Engineer: Which surface does this minibinder cover on its target, a macro domain-containing protein from Porphyromonas?
Target: MTARQLPNGWQQLSDRSDSQYTPECISVLQENEIFIFGSNLLGRHMGGAARTAHRVFNAEMGVFEGLTGQAYALPTLDKDMHPVTPEALRASFHRLLLFVLDHSKLTFYLTEVGCGIAGWPIEDVRDLLWKAVRELSEEAYELRAMPTNLLIPKRFSKS
Starting binder: MTLEEIIKELEKTYPDDLVFALMRKAAIVFPDTPLDEVLAAFLKDPDEELIKKAEEMMKKGGK

The predicted pose of the binder on its target:
């Protein structure tokens, strides 16, 4: 069997130091750095990481998915403040990963999206993130790799 | 009133992060009632127990 190779833009997590995981508290970003936060489908960025994203990193009110300012909204709650479906969250991770790969000059910091007030179990969110990785690249999934320019929470690195 | 109008009215009395926690807690406690109906009733007759629960949720989320 030939050695497996990662596609361009991916890095094995085993090659990362502890400083290459999302810090627990992010209060300042360099110009090329992006804060990924959990949102609701109302685009009301009023609590938890979403409040920081709006107040500090200029996330636009009303925008529930994608990049505004220095913040990327990733929906974890619907318009009624209920959890989105697991399929919807996985699909949002799929779109996020494609966006990250397409913007190699930006550095993205994924927070523990949905795991605060939204109430998603850590392992559920982690598993959906890795399912989205697998959809993009079986090799990246098997080698436990992430886009080189995406930092993830340490708790999302374990299966 | 629309949900947006209700949120603006709540923000006159409560900090924006508490309003967010109230919205989430209202959705948990009353899962089968549209959120705008629950919060409109709250505007007319604020529920002290719901406020307390929302404040507790904020403190846990902040740690």
């Amino acid at each position: 069997m030939t050695a497996r190779q990662l596609p361009n833009g991916w890095q094995q997590l085993s090659d990362r130091s502890d400083s290459q995981y999302t810090p627990e508290c992010i209060s300042v970003l360099q110009e090329n750095e992006i804060f990924i936060f959990g949102s609701n489908l109302l685009g009301r960025h009023m609590g938890g990481a979403a409040r920081t994203a709006h107040r500090v990193f200029n996330a636009e009110m009303g925008v529930f998915e994608g990049l505004t300012g220095q913040a990327y909204a990733l929906p974890t709650l619907d318009k009624d403040m209920h959890p989105v479906t697991p399929e919807a969250l996985r699909a949002s991770f799929h779109r996020l990963l494609l966006f990250v790969l397409d913007h190699s000059k930006l550095t993205f910091y994924l927070t523990e999206v949905g795991c605060g007030i939204a109430g998603w179990p850590i392992e559920d969110v982690r598993d959906l993130l890795w399912k989205a990785v697998r959809e993009l690249s079986e090799e990246a999934y098997e080698l436990r790799a992430m886009p080189t320019n995406l930092l993830i929470p340490k708790r999302f690195s374990k299966s | 009133m629309t949900l947006e109008e209700i949120i603006k009215e709540l923000e006159k009395t409560y900090p924006d992060d508490l309003v967010f926690a109230l919205m989430r807690k209202a959705a948990i406690v009353f899962p089968d009632t549209p959120l705008d109906e629950v919060l409109a009733a709250f505007l007319k007759d604020p529920d002290e127990e719901l406020i307390k629960k929302a404040e507790e949720m904020m403190k846990k989320g902040g740690k």

Analyst: Mostly loops, bearing the target's Leu42, Arg44, Met46, Asp80, Met81 and Ile117, plus Arg51 on a helix. The binder's second helix supplies most contacts. All structures and binding effects here are computed, not measured in a laboratory.

Engineer: What about lysine in place of Glu4, in the binder's first helix, and phenylalanine in place of Met23, in its second?

Analyst: That is predicted to be very damaging, with no reliable pose. Glu4 forms a salt bridge with the target's Arg44, which lysine could repel, and a rigid ring may fit against the target's Met81 less easily than Met23.

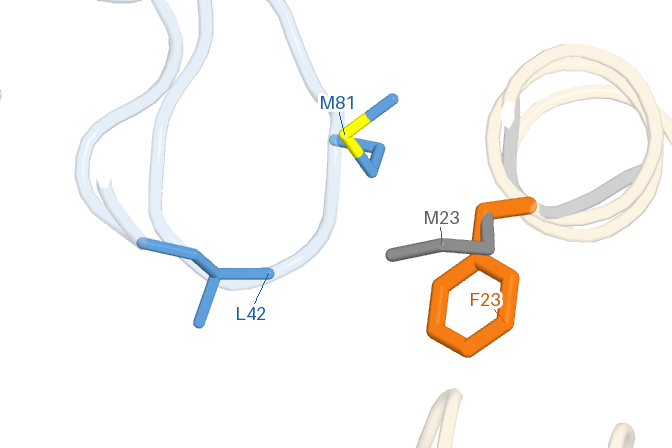
Phenylalanine at 23, overlaid on the earlier pose near Leu42 and Met81, with old side chains gray, new ones orange and target residues blue. Each close-up shows one of several predicted models, with close polar atoms joined by dashes; a bond that most other predictions lack is treated as absent in the text.

Engineer: And glutamate in place of Lys60 with glutamine in place of Lys63, at the binder's tail?

Analyst: This variant comes out ahead in the prediction and becomes the running best. Neither position touches the target steadily, though the target's Met46 trades the binder's Ile7 and Val19 for Asp16. Shedding positive charge might suit this arginine-bearing surface.

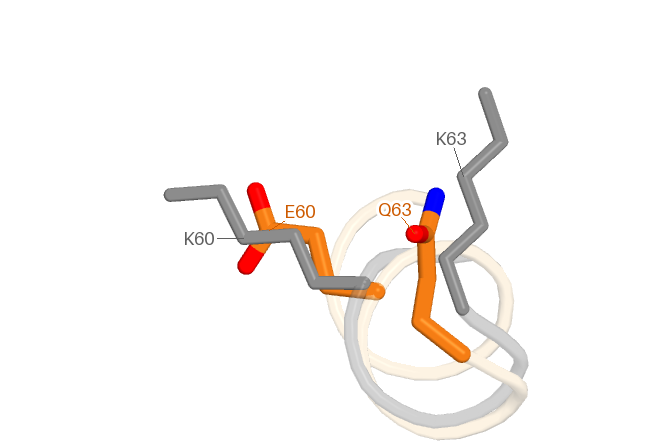
Glutamate at 60 and glutamine at 63, with no target residue close enough to draw.

Engineer: In the second helix, tryptophan in place of both Asp16 and Phe20, and tyrosine in place of Asp17?

Analyst: It is a far poorer predicted binder, without a dependable pose. Asp16's salt bridge to the target's Arg51 is sacrificed, and tryptophan may crowd Phe20's seat against the target's Met46, Gly47, Met81 and Ile117.

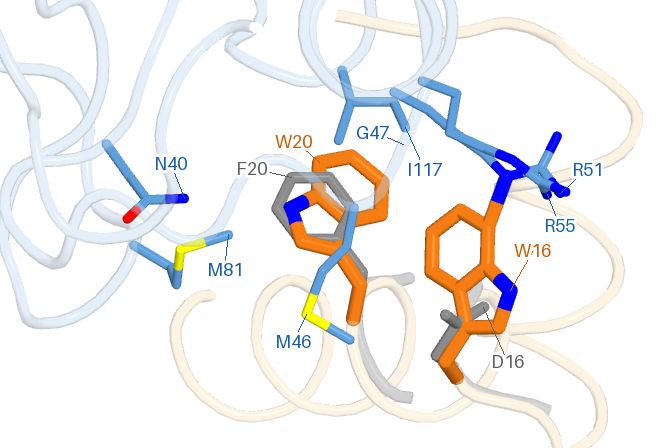
Tryptophans at 16 and 20, with the target's Met46, Arg51 and Met81.

Engineer: Suppose we put tyrosine in place of Asp16 and Asp17, histidine in place of Phe20 and valine in place of Met23?

Analyst: That is computed to be highly unfavorable, and the placement is uncertain. Both acids beside the target's Arg51 disappear again, while polar histidine and short valine probably cover its methionines less well.

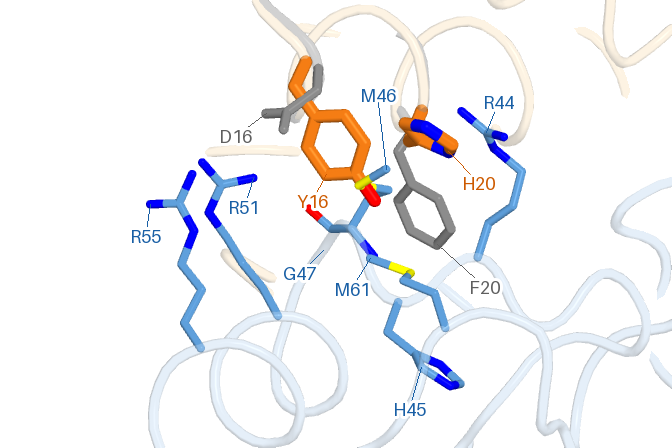
Tyrosine at 16 and histidine at 20, overlaid on the earlier pose near the target's Met46 and Arg51.

Engineer: What of methionine in place of Lys25, lysine in place of Thr33 and leucine in place of Met57?

Analyst: Together they are predicted to improve binding, giving a new running best. Leu57, in the fourth helix, keeps methionine's hydrophobic contact with the target's Ile117, and the others make no steady contact. The gain has no evident interface explanation.

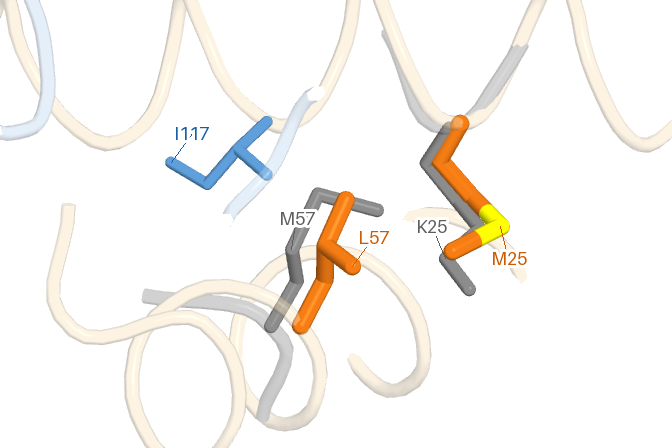
Leucine at 57 and methionine at 25, with the target's Ile117.

Engineer: Next, tyrosine in place of Leu3 and Asp17, phenylalanine in place of Arg24 and tryptophan in place of Leu35?

Analyst: The variant falls far behind in the prediction, with no convincing pose. Arg24, in the second helix, lies against the target's Leu77, Met81 and Ile117 and hydrogen-bonds to the backbone of Met81, Ile117 and Ala118. Phenylalanine cannot make those bonds, though the other rings may also be responsible.

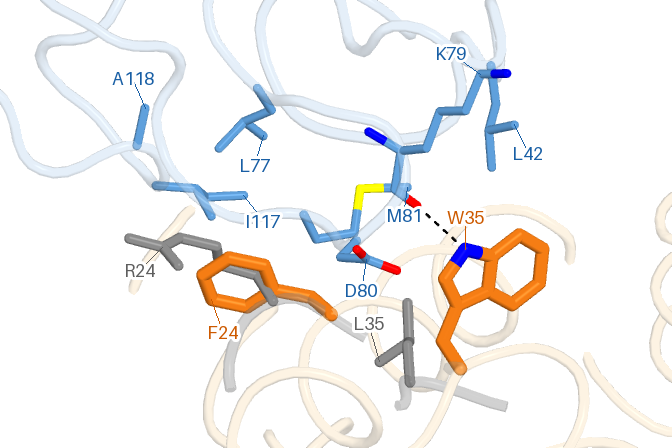
Phenylalanine at 24 and tryptophan at 35, with the target's Leu77, Asp80, Met81 and Ile117.

Engineer: How about arginine in place of Leu57 and isoleucine in place of Gln63?

Analyst: They are predicted to be tolerated, leaving the running best unchanged. Arg57 still rests on the target's Ile117 and adds a hydrogen bond to its backbone, but Arg24 loses its own, perhaps an even exchange. Position 63 only grazes the target either way.

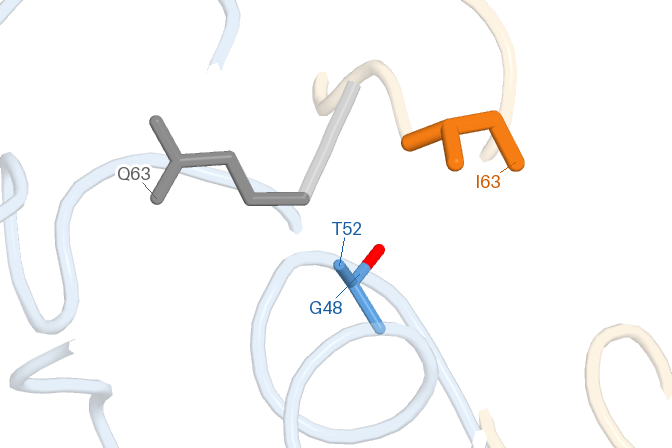
Isoleucine at 63 near the target's Gly48 and Thr52, with the old binder overlaid on the new pose.

Engineer: And glutamate in place of Leu3 with asparagine in place of Ala27?

Analyst: The pair is predicted to impair binding severely, despite new polar contacts. Glu3 bridges to the target's Arg44, and Asn27 bonds to the backbone of the target's Asp80 and Met81. However, Leu3's contact with the target's Leu42 and Glu11's bridge to Arg44 vanish, and burying polar groups may be costly.

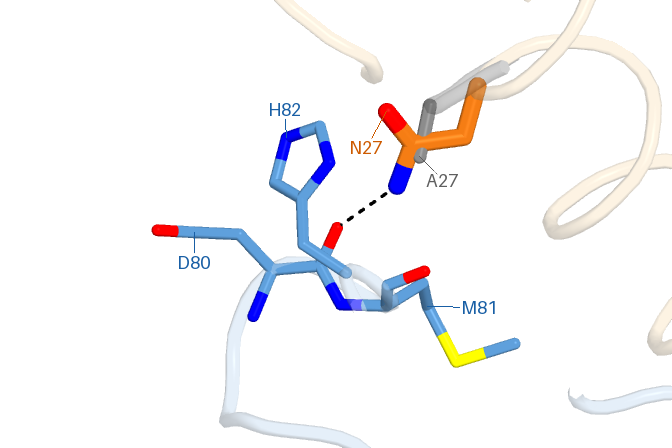
Asparagine at 27 beside the target's Asp80, Met81 and His82.

Engineer: What follows from methionine in place of Arg24 and serine in place of Ala26?

Analyst: A better predicted binder, which becomes the running best. The pose shifts: Met24 retains only the target's Ile117, Ser26 makes no steady contact, and Asp16 loses its bridges to the target's Arg51 and Arg55. Possibly in compensation, Phe20 and Met23 settle against the target's Arg44, and Pro31's backbone bonds to the target's His82.

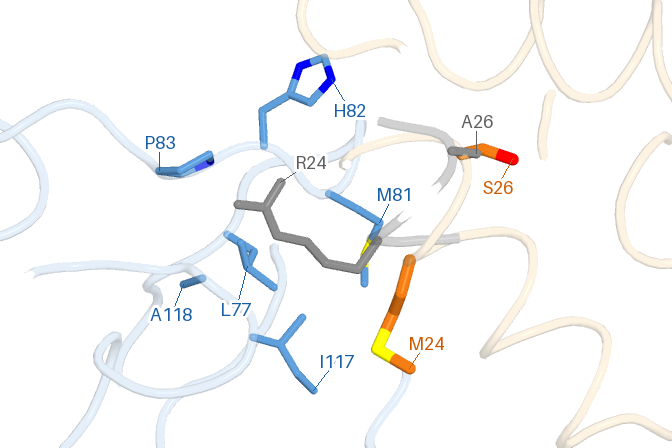
Methionine at 24 and serine at 26, with the target's Leu77, Met81 and Ile117.

Engineer: In the first helix, tyrosine in place of Leu3 and glutamine in place of Glu11?

Analyst: That is computed to be strongly unfavorable, with no trustworthy pose. Neutral glutamine cannot keep Glu11's salt bridge to the target's Arg44, and tyrosine may be too bulky where Leu3 meets the target's Leu42.

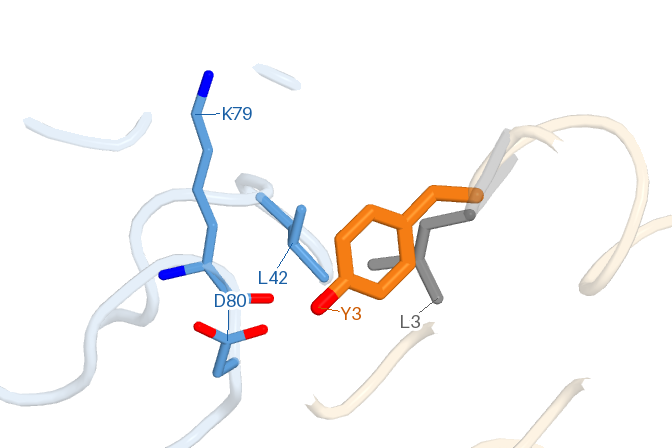
Tyrosine at 3, overlaid on the earlier pose near the target's Leu42, Lys79 and Asp80.

Engineer: Then glutamine in place of Met23, threonine in place of Phe30 and methionine in place of Leu35?

Analyst: This comes out behind in the prediction. Gln23 hydrogen-bonds to the target's Arg44, and both it and Met35, in the third helix, reach the target's Met81. Position 35 loses its backbone bond to the target's Asp80, and 30 its glancing touch on the target's His82. These mixed changes don't clearly explain the decline.

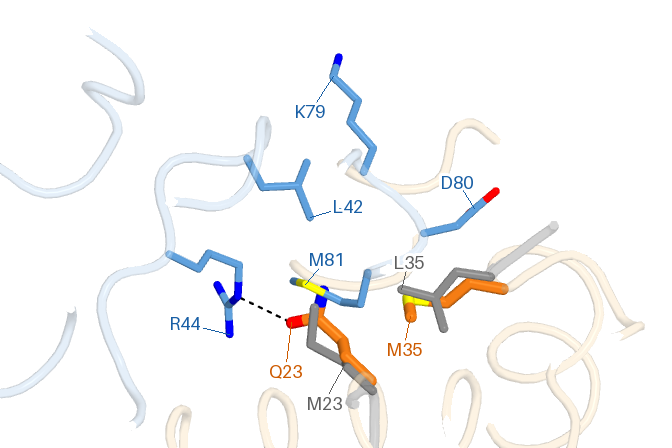
Glutamine at 23 and methionine at 35, with the target's Arg44, Asp80 and Met81.

Engineer: What about leucine in place of Met24 and glutamate in place of Leu35?

Analyst: They are predicted to be severely damaging, and no credible pose emerges. Leu35 sits against the target's Asp80, so glutamate could bring like charges together. Branched leucine might also fit the target's Ile117 less well than Met24.

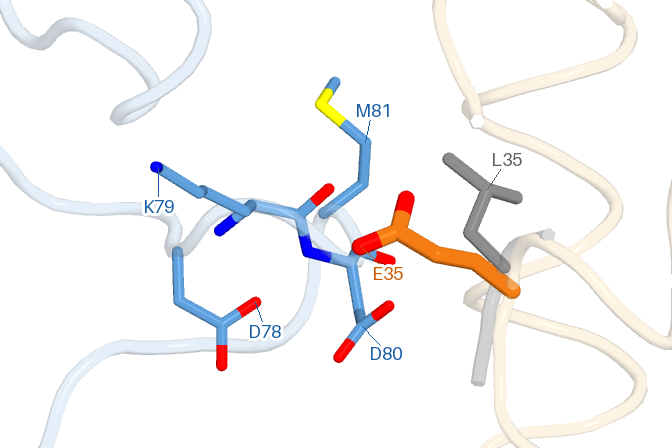
Glutamate at 35, overlaid on the earlier pose near the target's Asp80 and Met81.

Engineer: And isoleucine in place of Phe20, arginine in place of Met24, serine in place of Asp47 and leucine in place of Met58?

Analyst: This set is predicted to be advantageous and is the new running best. Arg24 regains its packing and backbone bonds, and Asp16 again bridges to the target's Arg51 and Arg55. Ile20 keeps only the target's Met46, Leu58 brushes the target's Ile117, and Ser47 makes no steady contact. The restored polar contacts plausibly help, but no mutation is isolated.

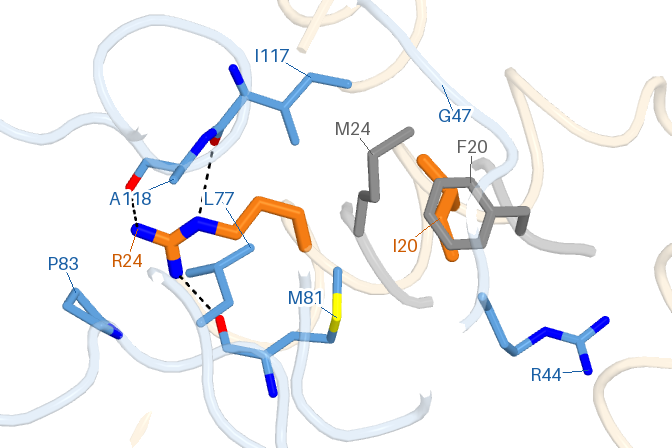
Arginine at 24 and isoleucine at 20, with the target's Leu77, Met81, Ile117 and Ala118.

Engineer: Now tryptophan in place of Asp17 and tyrosine in place of Pro31?

Analyst: The result is a much poorer predicted binder that cannot be placed reliably. Asp17 lies against the target's Arg51, where negative charge probably helps. Pro31 only skims the target's His82 but may shape the binder's loop.

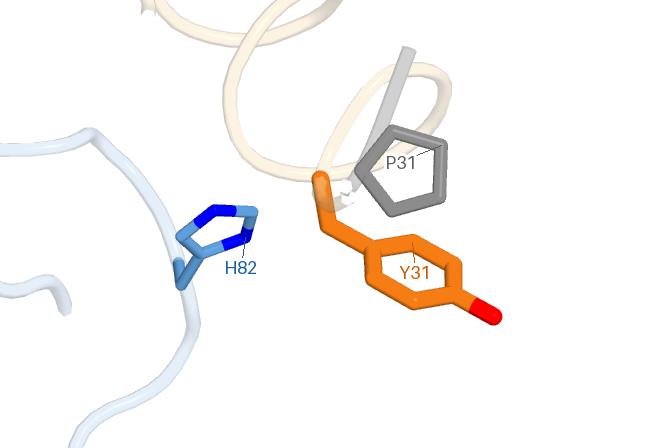
Tyrosine at 31, overlaid on the earlier pose near the target's His82.

Engineer: How about tryptophan in place of Ile20, tyrosine in place of Arg24, phenylalanine in place of Gly62 and leucine in place of Gln63?

Analyst: These are predicted to impair binding greatly, leaving the pose unresolved. The tail scarcely meets the target, so suspicion falls on rings crowding the second helix's contact face and displacing Arg24's hydrogen bonds.

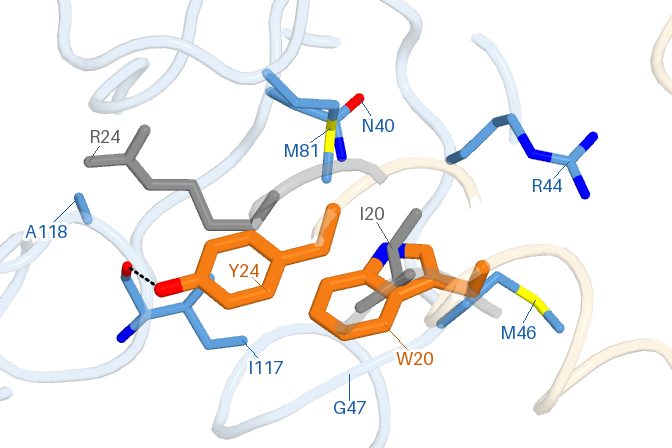
Tryptophan at 20 and tyrosine at 24, with the target's Met46, Met81 and Ile117.

Engineer: And threonine in place of Pro15, valine in place of Ala27 and glycine in place of Ala41?

Analyst: This variant comes out far behind in the prediction, lacking a believable pose. Ala27 nestles against the target's Met81, perhaps leaving no room for valine. The other positions make no steady contact, though glycine could loosen the third helix.

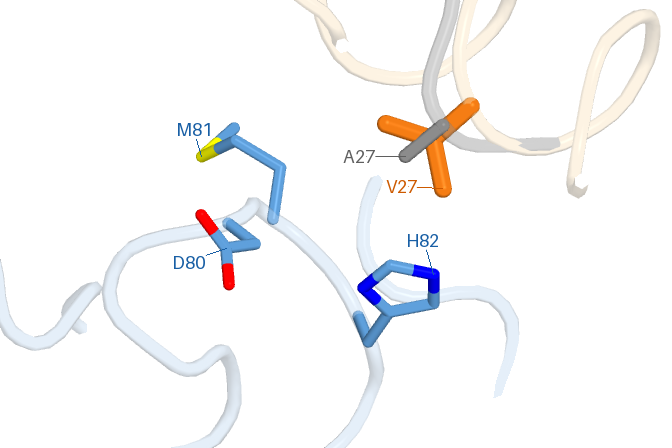
Valine at 27 beside the target's Asp80, Met81 and His82.

Engineer: Which design is best overall?

Analyst: The one with Ile20 and the restored Arg24, a far better predicted binder than the start, with a confidently modelled interface. It also carries Met25, Ser26, Lys33, Ser47, Leu57, Leu58, Glu60 and Gln63.
Final binder: MTLEEIIKELEKTYPDDLVIALMRMSAIVFPDKPLDEVLAAFLKDPSEELIKKAEELLKEGGQ

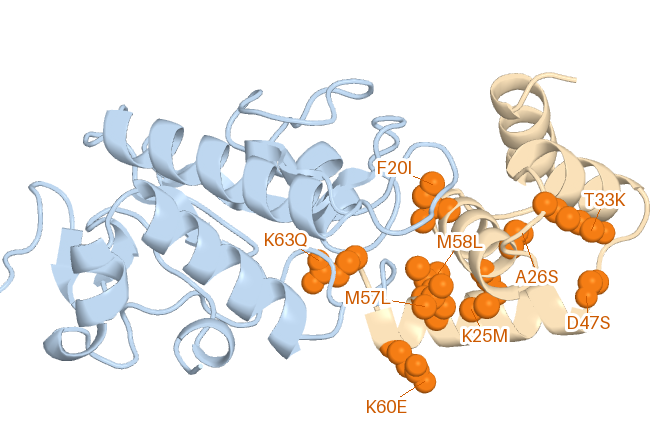
The final complex, target pale blue and binder pale orange, with side chains that differ from the start as orange spheres.

Engineer: So what does this target want?

Analyst: The predictions favor acids at binder positions 11, 16 and 17, facing the target's Arg44, Arg51 and Arg55. They favor moderately sized hydrophobic side chains against the target's loops: Leu3 on Leu42, Ile20 on Met46, Met23 and Leu35 on Met81, and Leu57 on Ile117, with small Ala27 also against Met81. Position 24 suits arginine, which combines packing with backbone hydrogen bonds, though methionine serves in a shifted pose. They disfavor adding aromatic rings at the interface, removing those acids, enlarging Ala27 or placing an acid beside the target's Asp80, although each warning rests on mutations made in combination.